# Designing a minibinder against FMN-dependent NADH:quinone oxidoreductase

The target is FMN-dependent NADH:quinone oxidoreductase, a flavin enzyme that uses NADH to reduce quinones. The site is formed mostly by loops, with a few residues from helices and strands. The binder is a helical protein of 73 residues.

Target sequence: MNILHIDCSARRESHSRQLSAAVVERLLAIVPDAHIRRRDLGYEPIPHLGAAYATALSTPATLAAAGRSADALCLAEQLIQEVEHSDVIVIGTPMNNFTVPSVLKAWIDQILRVGRTMKSTPAGKVGLLRDRPVFIGIASGGVFTGDRANQPDFLTPYLNAVLGCIGLNTVHYLPLQATAFMDDARAAERRRSLIATIEPAMASLVRYAV

Starting binder: VAITAAELKALFRERGLERLLERMAELLVGEEQSPLEEALRRLDDEPEMRALSEEERRELKAQMRDAVSFDGD

This is the structural model for those sequences.
């Protein structure tokens, strides 16, 4: 089993990093032989879209293989292959300004690619990737879930839409909320509670454990 | 300038008000899941808040609002 583990926080001490690490730890307890591919967008951010990438998207594939467009597509291909080769994806992210942080948006811009991860049809976009579960740990200082939320949620609908566009329709969110008011012990207890809610989904990854 | 979550926690610790932060966490994400403004209003029932002036209560609540706005990591 291949796990793609993505973190987005630039912080050394990070609720979202601790939450995603706890999910990966639980997956390793279930499947000890799992291989982990780490993508740290917080400490090693990928470039924002530039002119070379825009040129690559508009260039026929045969011309794109030769030159600066080939270099820009090399990163996109690497990132897409990390997703494509994974059996499960784990993402740790803060909620920044109601949605995903800029470093996660940069990754999204690379992996949503017409002709590679999605195609256009008369009925709309269709994802080209095989579905696989995505577990997304979210750290928020306030509350964004439910009808009692104190801030709008533009993160989960956005991620549902973009992941769905590439064929990833099995998404599980772990919202670690009100972190502004939690000490370390409370946060650890809440992380354990959140992971318990996704245990059935994690257990289903083991098809023939018996 | 908005106060960060770490700065809020340090401020409340320095003033011996950590229980108010714990109470806020219970109100916001506990079984009731109170909206932020309701949770802040209910915090006035706590002994630590009742011991403060109206101006001090208003200032602490403003700091709590600021700490939740855009940074929870």
């Amino acid at each position: 089993m291949n796990i793609l583990h993505i973190d987005c926080s630039a912080r050394r001490e990070s609720h979202s990093r601790q939450l995603s690490a706890a999910v990966v730890e639980r997956l390793l307890a279930i499947v000890p032989d799992a291989h982990i591919r780490r993508r740290d967008l917080g400490y090693e951010p990928i470039p924002h879209l530039g002119a070379a990438y825009a040129t690559a998207l508009s260039t026929p594939a045969t011309l794109a293989a030769a030159g600066r467009s080939a270099d820009a597509l090399c990163l996109a291909e690497q990132l897409i292959q990390e997703v494509e080769h994974s059996d499960v994806i784990v993402i740790g992210t803060p909620m920044n300004n109601f949605t995903v942080p800029s470093v996660l948006k940069a990754w999204i811009d690379q992996i949503l690619r017409v002709g590679r991860t999605m195609k256009s049809t008369p009925a709309g976009k269709v994802g080209l990737l095989r579905d696989r579960p995505v577990f997304i740990g979210i750290a928020s200082g306030g509350v964004f879930t439910g009808d009692r939320a104190n801030q709008p949620d533009f993160l989960t609908p956005y991620l549902n839409a973009v992941l769905g566009c590439i064929g990833l329709n099995t998404v599980h969110y772990l919202p670690l909320q009100a972190t502004a008011f939690m000490d370390d012990a409370r946060a650890a207890e809440r992380r354990r509670s959140l992971i318990a809610t996704i245990e059935p989904a994690m257990a289903s990854l083991v098809r023939y454990a018996v | 300038v908005a106060i960060t979550a770490a700065e809020l926690k340090a401020l409340f610790r320095e003033r011996g008000l950590e229980r108010l932060l714990e109470r806020m966490a219970e109100l916001l994400v506990g079984e009731e899941q109170s909206p932020l403004e309701e949770a802040l209003r209910r915090l006035d029932d706590e002994p630590e808040m009742r011991a403060l002036s109206e101006e001090e209560r208003r200032e602490l609540k403003a700091q709590m609002r600021d700490a939740v706005s855009f940074d929870g990591d």

All structures and outcomes here come from a structural model and, though plausible, have not been checked by experiment. Each variant is made from the incumbent, the best design so far, and compared with it.

## Asp73Ile

Q: What happens when the binder's last residue becomes hydrophobic?

A: Asp73Ile decreases predicted affinity. The aspartate hydrogen-bonds to the target's Ser9, Ser14 and Ser16 and to the backbone of His15 and Ser16. With isoleucine, the model finds no reliable bound arrangement, probably because a hydrocarbon side chain cannot satisfy these polar groups.

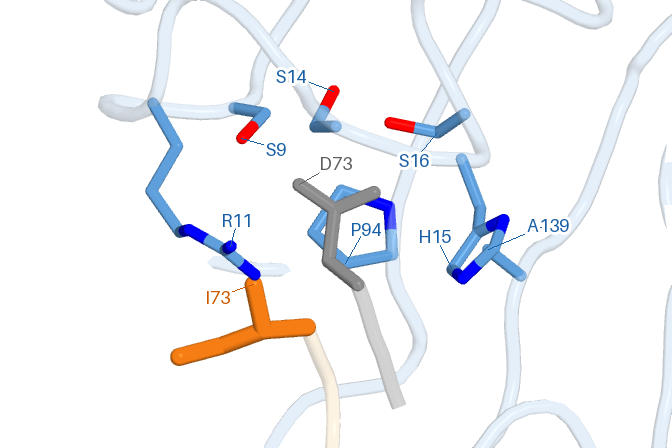
Asp73Ile near target Ser9, Ser14, His15 and Ser16, with the old side chain gray, the new one orange and target residues blue. The close-ups each come from a single predicted structure, whose polar contacts are dashed; the text counts only contacts that most of the models share.

## Ser34Val

Q: How does valine fare in place of this loop serine?

A: Ser34Val is favored by the calculation and becomes the incumbent. Serine only grazes the target's Arg148, valine makes no lasting target contact, and binder Glu38 loses its salt bridge to Arg148. The contacts do not explain the gain.

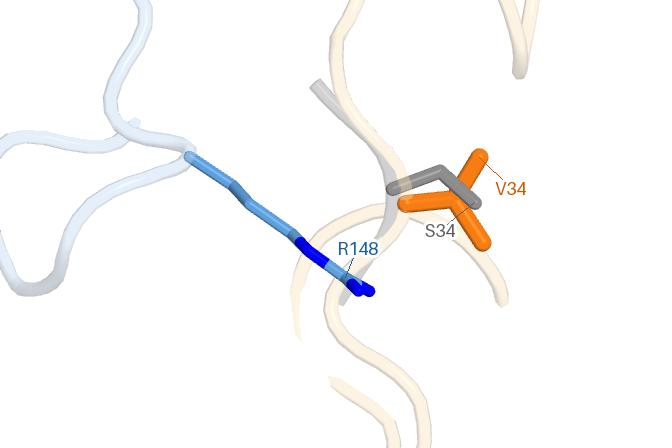
Ser34Val beside target Arg148.

## Val68Ala

Q: Does a smaller side chain matter here in the binder's fifth helix?

A: Val68Ala leaves predicted affinity about the same and is not kept. Alanine still rests against the target's Phe181 and adds a backbone hydrogen bond to Gly142. Meanwhile, binder Val29 and Asp73 lose contact with target Arg190 and Arg11, respectively, so gains and losses may cancel.

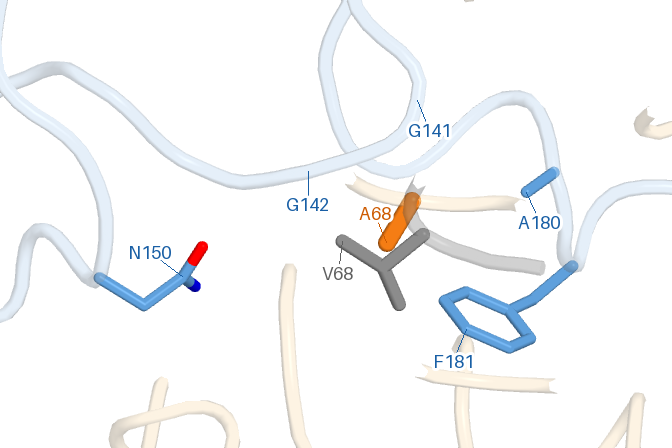
Val68Ala near target Gly142 and Phe181.

## Leu36Thr

Q: What does threonine do in the binder's third helix?

A: Leu36Thr is inferior by the score. Leucine lies against the target's Asn150, whereas the threonine variant cannot be placed with confidence. Threonine is shorter and less suited to helices, and either property could matter.

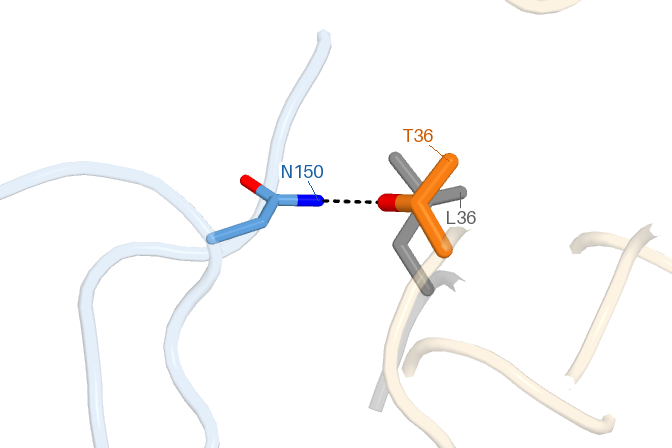
Leu36Thr beside target Asn150.

## Asp73Gln

Q: How does a neutral polar residue compare with the terminal aspartate?

A: Asp73Gln is expected to reduce affinity. Glutamine hydrogen-bonds to the target's Ser14, His15 and Ser16 through its backbone, but aspartate's side-chain bonds are gone. Binder Asp71 also loses its salt bridge to target Arg11, and Gly72 trades target Thr179 for Met95. Taken with the isoleucine result, this suggests that the serine-rich pocket prefers a short, negatively charged side chain.

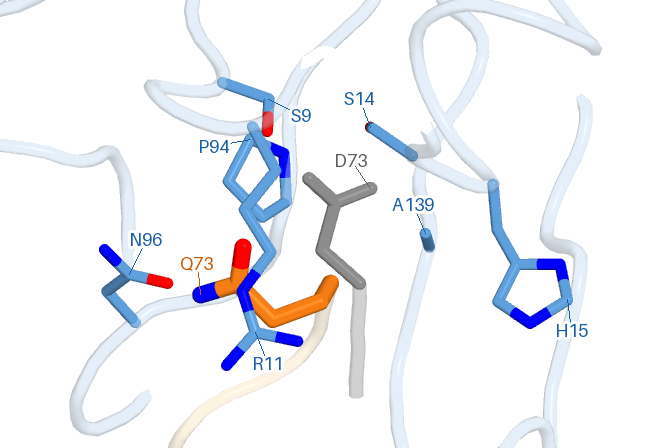
Asp73Gln near target Ser9, Arg11, Ser14 and His15.

## Leu21Val

Q: What follows from shortening this leucine in the binder's second helix?

A: Predicted affinity decreases with Leu21Val. Both residues touch the target's Phe181, so no contact disappears. The shorter valine may fit the ring less snugly or support the helix less well.

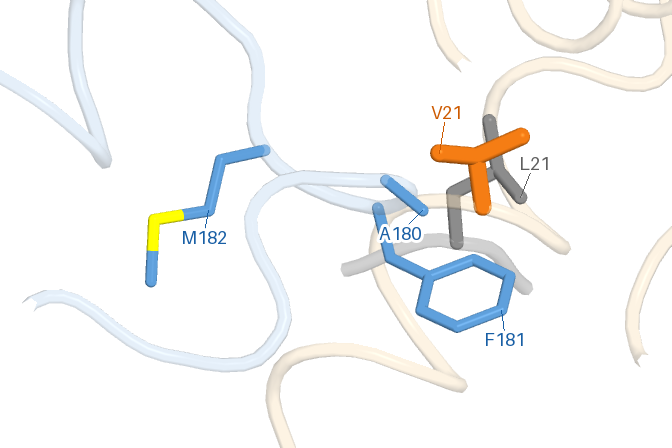
Leu21Val near target Ala180, Phe181 and Met182.

## Glu22Phe

Q: What is the effect of exchanging this glutamate for an aromatic residue?

A: Glu22Phe is expected to enhance affinity and is carried forward. Glutamate sits close to the target's Asp183, which has the same charge. Phenylalanine instead lies against Asp183 and Arg186, probably relieving repulsion while offering the arginine a flat surface.

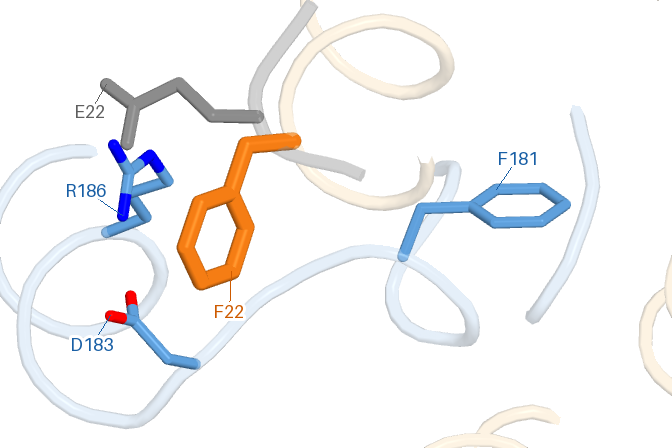
Glu22Phe near target Asp183 and Arg186.

## Phe22Met/Gln33Asn

Q: How do a flexible side chain at 22 and a shorter amide at 33 perform together?

A: Phe22Met/Gln33Asn is strongly disfavored by the calculation. Methionine only brushes the target's Arg186, giving up the ring's packing there and on Asp183. Asparagine still touches target Arg148 but lacks glutamine's hydrogen bond to the Thr145 backbone, perhaps for want of reach. Either mutation, or both, could be responsible.

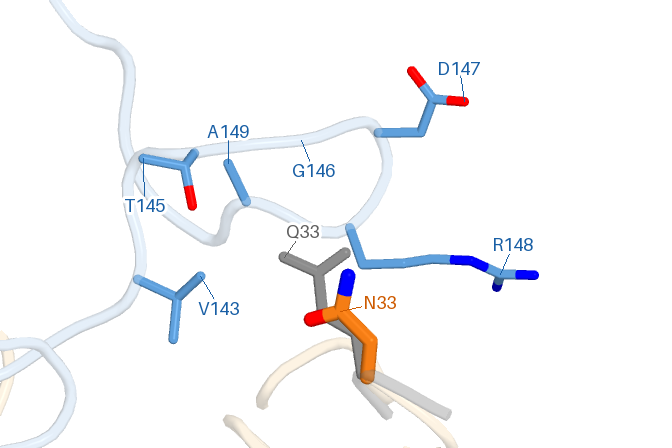
Gln33Asn near target Thr145 and Arg148.

## Phe22Arg/Gln33Asp

Q: What if the same two positions carry charges?

A: Phe22Arg/Gln33Asp decreases predicted affinity. The new charges might seem to complement the target's Asp183 and Arg148, yet neither forms a salt bridge. Arginine makes only glancing contact with Phe181 and Asp183, while aspartate touches Arg148 but loses the bond to Thr145. This variant cannot separate the two effects.

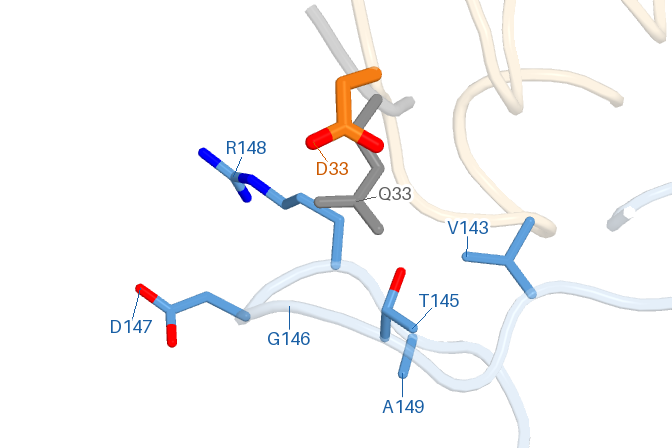
Gln33Asp near target Thr145 and Arg148.

## Lys9Ala

Q: What does trimming this lysine in the binder's first helix do?

A: Lys9Ala is disfavored by the calculation. Lysine reaches across the target's Ala180 and hydrogen-bonds to the backbone of Thr179 and Met182. Alanine has neither the length nor the amino group, and makes no stable target contact. A new contact between binder Val68 and target Gly141 apparently does not compensate.

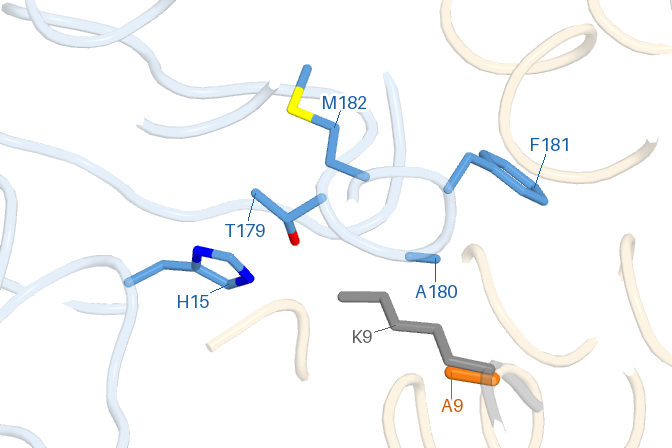
Lys9Ala near target Thr179, Ala180 and Met182.

## Leu28Asp

Q: How does an acidic residue fare midway along the binder's contact surface?

A: Predicted affinity decreases sharply with Leu28Asp. Leucine nestles against the target's Ala178 and Phe181, and with aspartate no trustworthy complex emerges. Burying a charge against these nonpolar residues is probably costly.

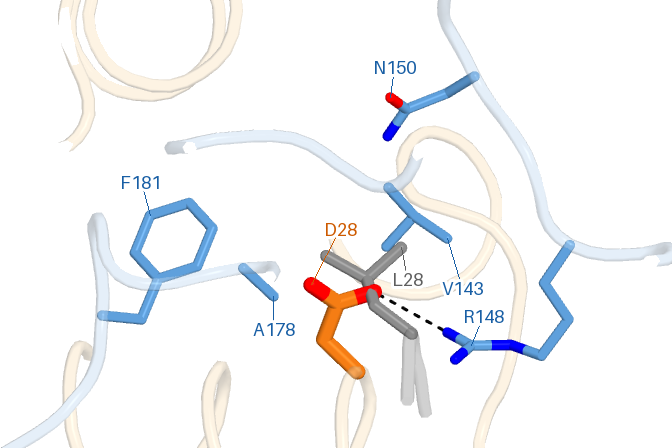
Leu28Asp near target Ala178 and Phe181.

## Pro35Trp/Arg50Ala

Q: What comes of enlarging a loop residue while trimming one in the binder's fourth helix?

A: Pro35Trp/Arg50Ala is superior by the score and becomes the incumbent. Tryptophan, like proline, lies against the target's Arg148, while position 50 has no persistent target contact before or after. Binder Gln33 gains hydrogen bonds to Arg148, and Val68 gains a backbone bond to target Gly142. An aromatic ring suits an arginine neighbor, but neither mutation is tested alone, so the credit belongs to the pair.

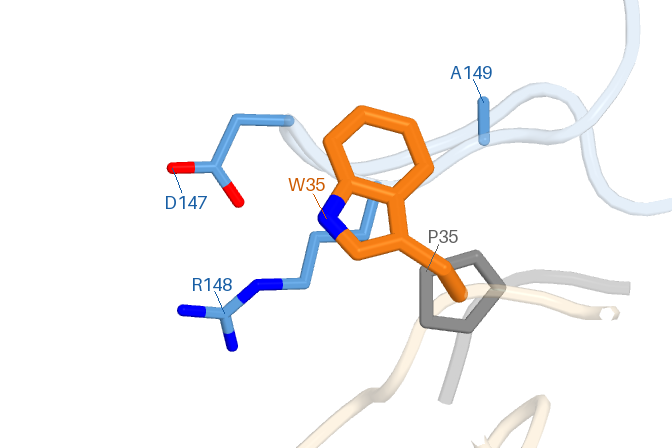
Pro35Trp near target Asp147, Arg148 and Ala149.

## Leu11Gln

Q: Does a polar substitution away from the interface make a difference?

A: Leu11Gln increases predicted affinity and is kept. Neither residue holds a contact with the target, so the interface offers no explanation. An effect on the binder's own fold or surface is possible.

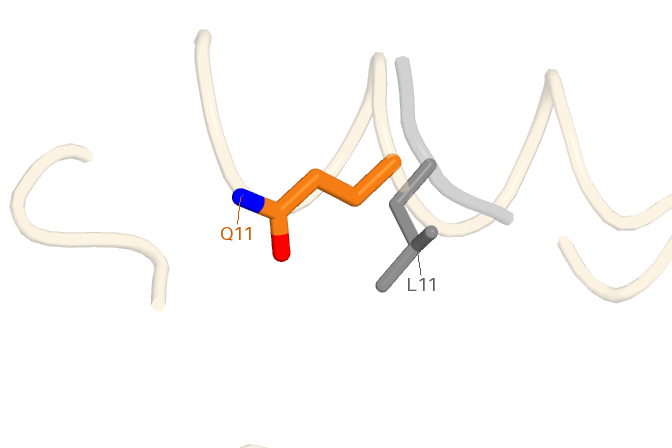
Leu11Gln, with no target residue close enough to be drawn.

## Leu36Pro

Q: How does proline compare with leucine at position 36?

A: Leu36Pro is far inferior by the score, although proline still touches the target's Asn150. Both proline and threonine are smaller than leucine and generally poorer helix formers. Leucine may therefore matter both for its fit and for shaping the third helix.

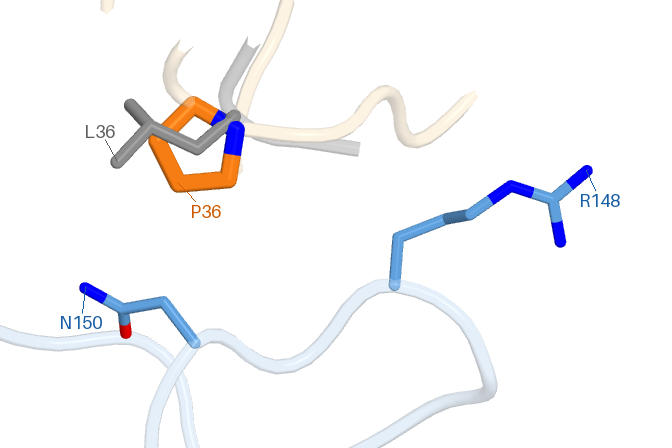
Leu36Pro near target Arg148 and Asn150.

## Phe22Arg

Q: What does arginine at position 22 do on its own?

A: Phe22Arg is expected to reduce affinity greatly. The ring's packing on the target's Asp183 and Arg186 gives way to faint contact with Phe181 and Asp183. Other contacts shift too, including loss of binder Val68's bond to target Gly142. Nearby Arg186 may repel a positive charge much as Asp183 may repel a negative one, which would favor a neutral ring.

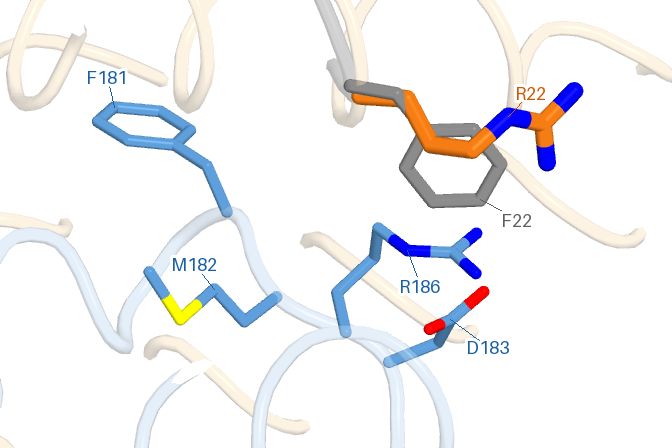
Phe22Arg near target Phe181, Asp183 and Arg186.

## Met24Phe

Q: What happens when this methionine becomes aromatic?

A: The calculation disfavors Met24Phe. Phenylalanine keeps methionine's contact with the target's Phe181, but binder Leu28 and Met64 lose theirs. The rigid ring seems to displace its neighbors, and new contacts with target Val143 and Met182 do not appear to make up for it.

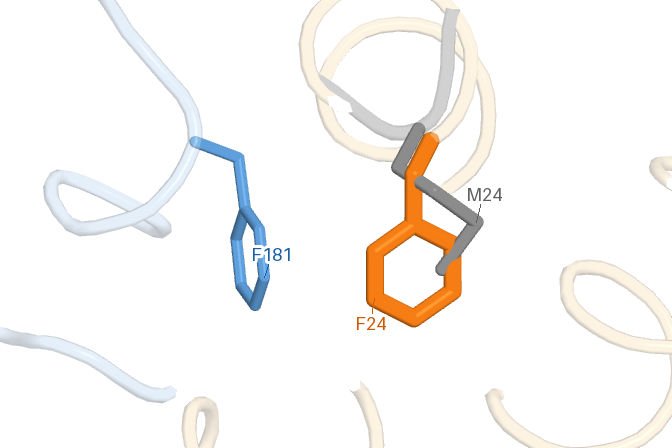
Met24Phe beside target Phe181.

## Gln33Gly/Trp35Thr

Q: How does the binder's loop respond to two smaller residues?

A: Gln33Gly/Trp35Thr brings a large decrease in predicted affinity. Glycine loses glutamine's hydrogen bonds to the target's Thr145 and Arg148 and scarcely meets the arginine. Threonine still touches Arg148 but, unlike tryptophan, misses Asp147. The loop probably grips the target less well, though each mutation's share is unknown.

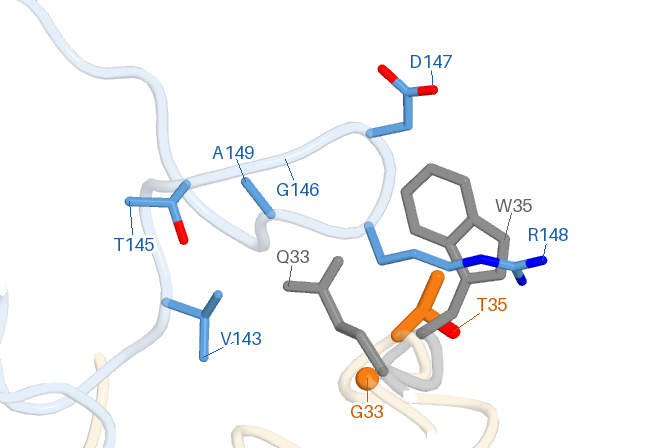
Gln33Gly/Trp35Thr near target Thr145, Asp147 and Arg148.

## Leu21Trp

Q: What does a much larger side chain do at position 21?

A: Leu21Trp is expected to reduce affinity substantially. Tryptophan keeps leucine's contact with the target's Phe181 and adds packing and a hydrogen bond to the backbone of Ala180, so the contacts alone do not explain the loss. Since valine is also disfavored, the space probably suits leucine's size and shape.

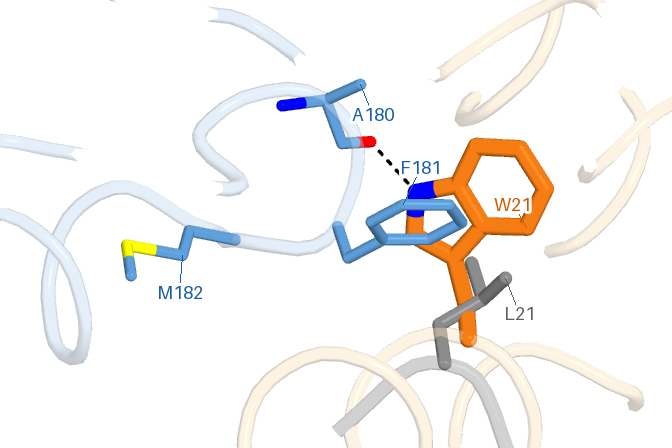
Leu21Trp near target Ala180 and Phe181.

## The final design

The best design is the Leu11Gln variant, which carries Leu11Gln/Glu22Phe/Ser34Val/Pro35Trp/Arg50Ala. It is far superior to the starting binder by the score, and its interface is modelled with confidence.

Final binder: VAITAAELKAQFRERGLERLLFRMAELLVGEEQVWLEEALRRLDDEPEMAALSEEERRELKAQMRDAVSFDGD

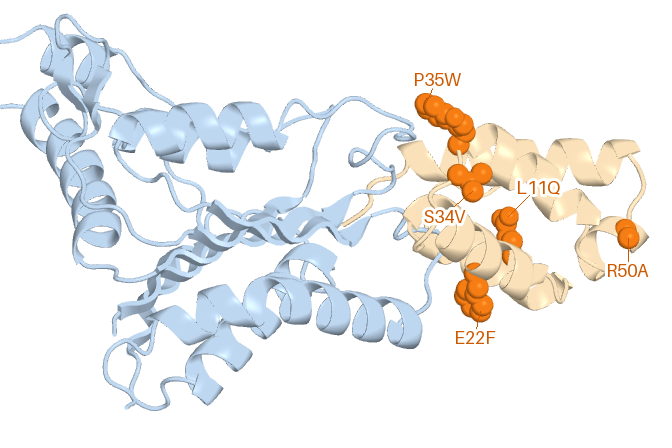
The final complex, with the target pale blue, the binder pale orange and side chains that differ from the start shown as orange spheres.

## What this target wants from a binder

The predictions favor a closely fitted nonpolar cradle around the target's Phe181, built from binder Leu21, Met24, Ala25, Leu28, Met64, Ala67 and Val68. Leucine is preferred at 21 and 28 and methionine at 24, while 68 tolerates alanine. Beside this cradle, phenylalanine is the best residue tried at 22, against target Asp183 and Arg186.

Around the edges, the calculation favors a short acidic residue at binder position 73 for the target's Ser9, Ser14 and Ser16, and a long hydrogen-bond donor at 9 for the backbone of Thr179 and Met182. Binder Leu36 suits target Asn150. Binder Gln33 and Trp35 appear to suit the loop around target Arg148, although both are tested only in paired mutations.

The predictions argue against a charge at binder positions 22 or 28, aromatic bulk at 21 or 24, smaller side chains at 9, 21 or 36, and loss of the aspartate at 73. Added contacts alone do not ensure higher predicted affinity.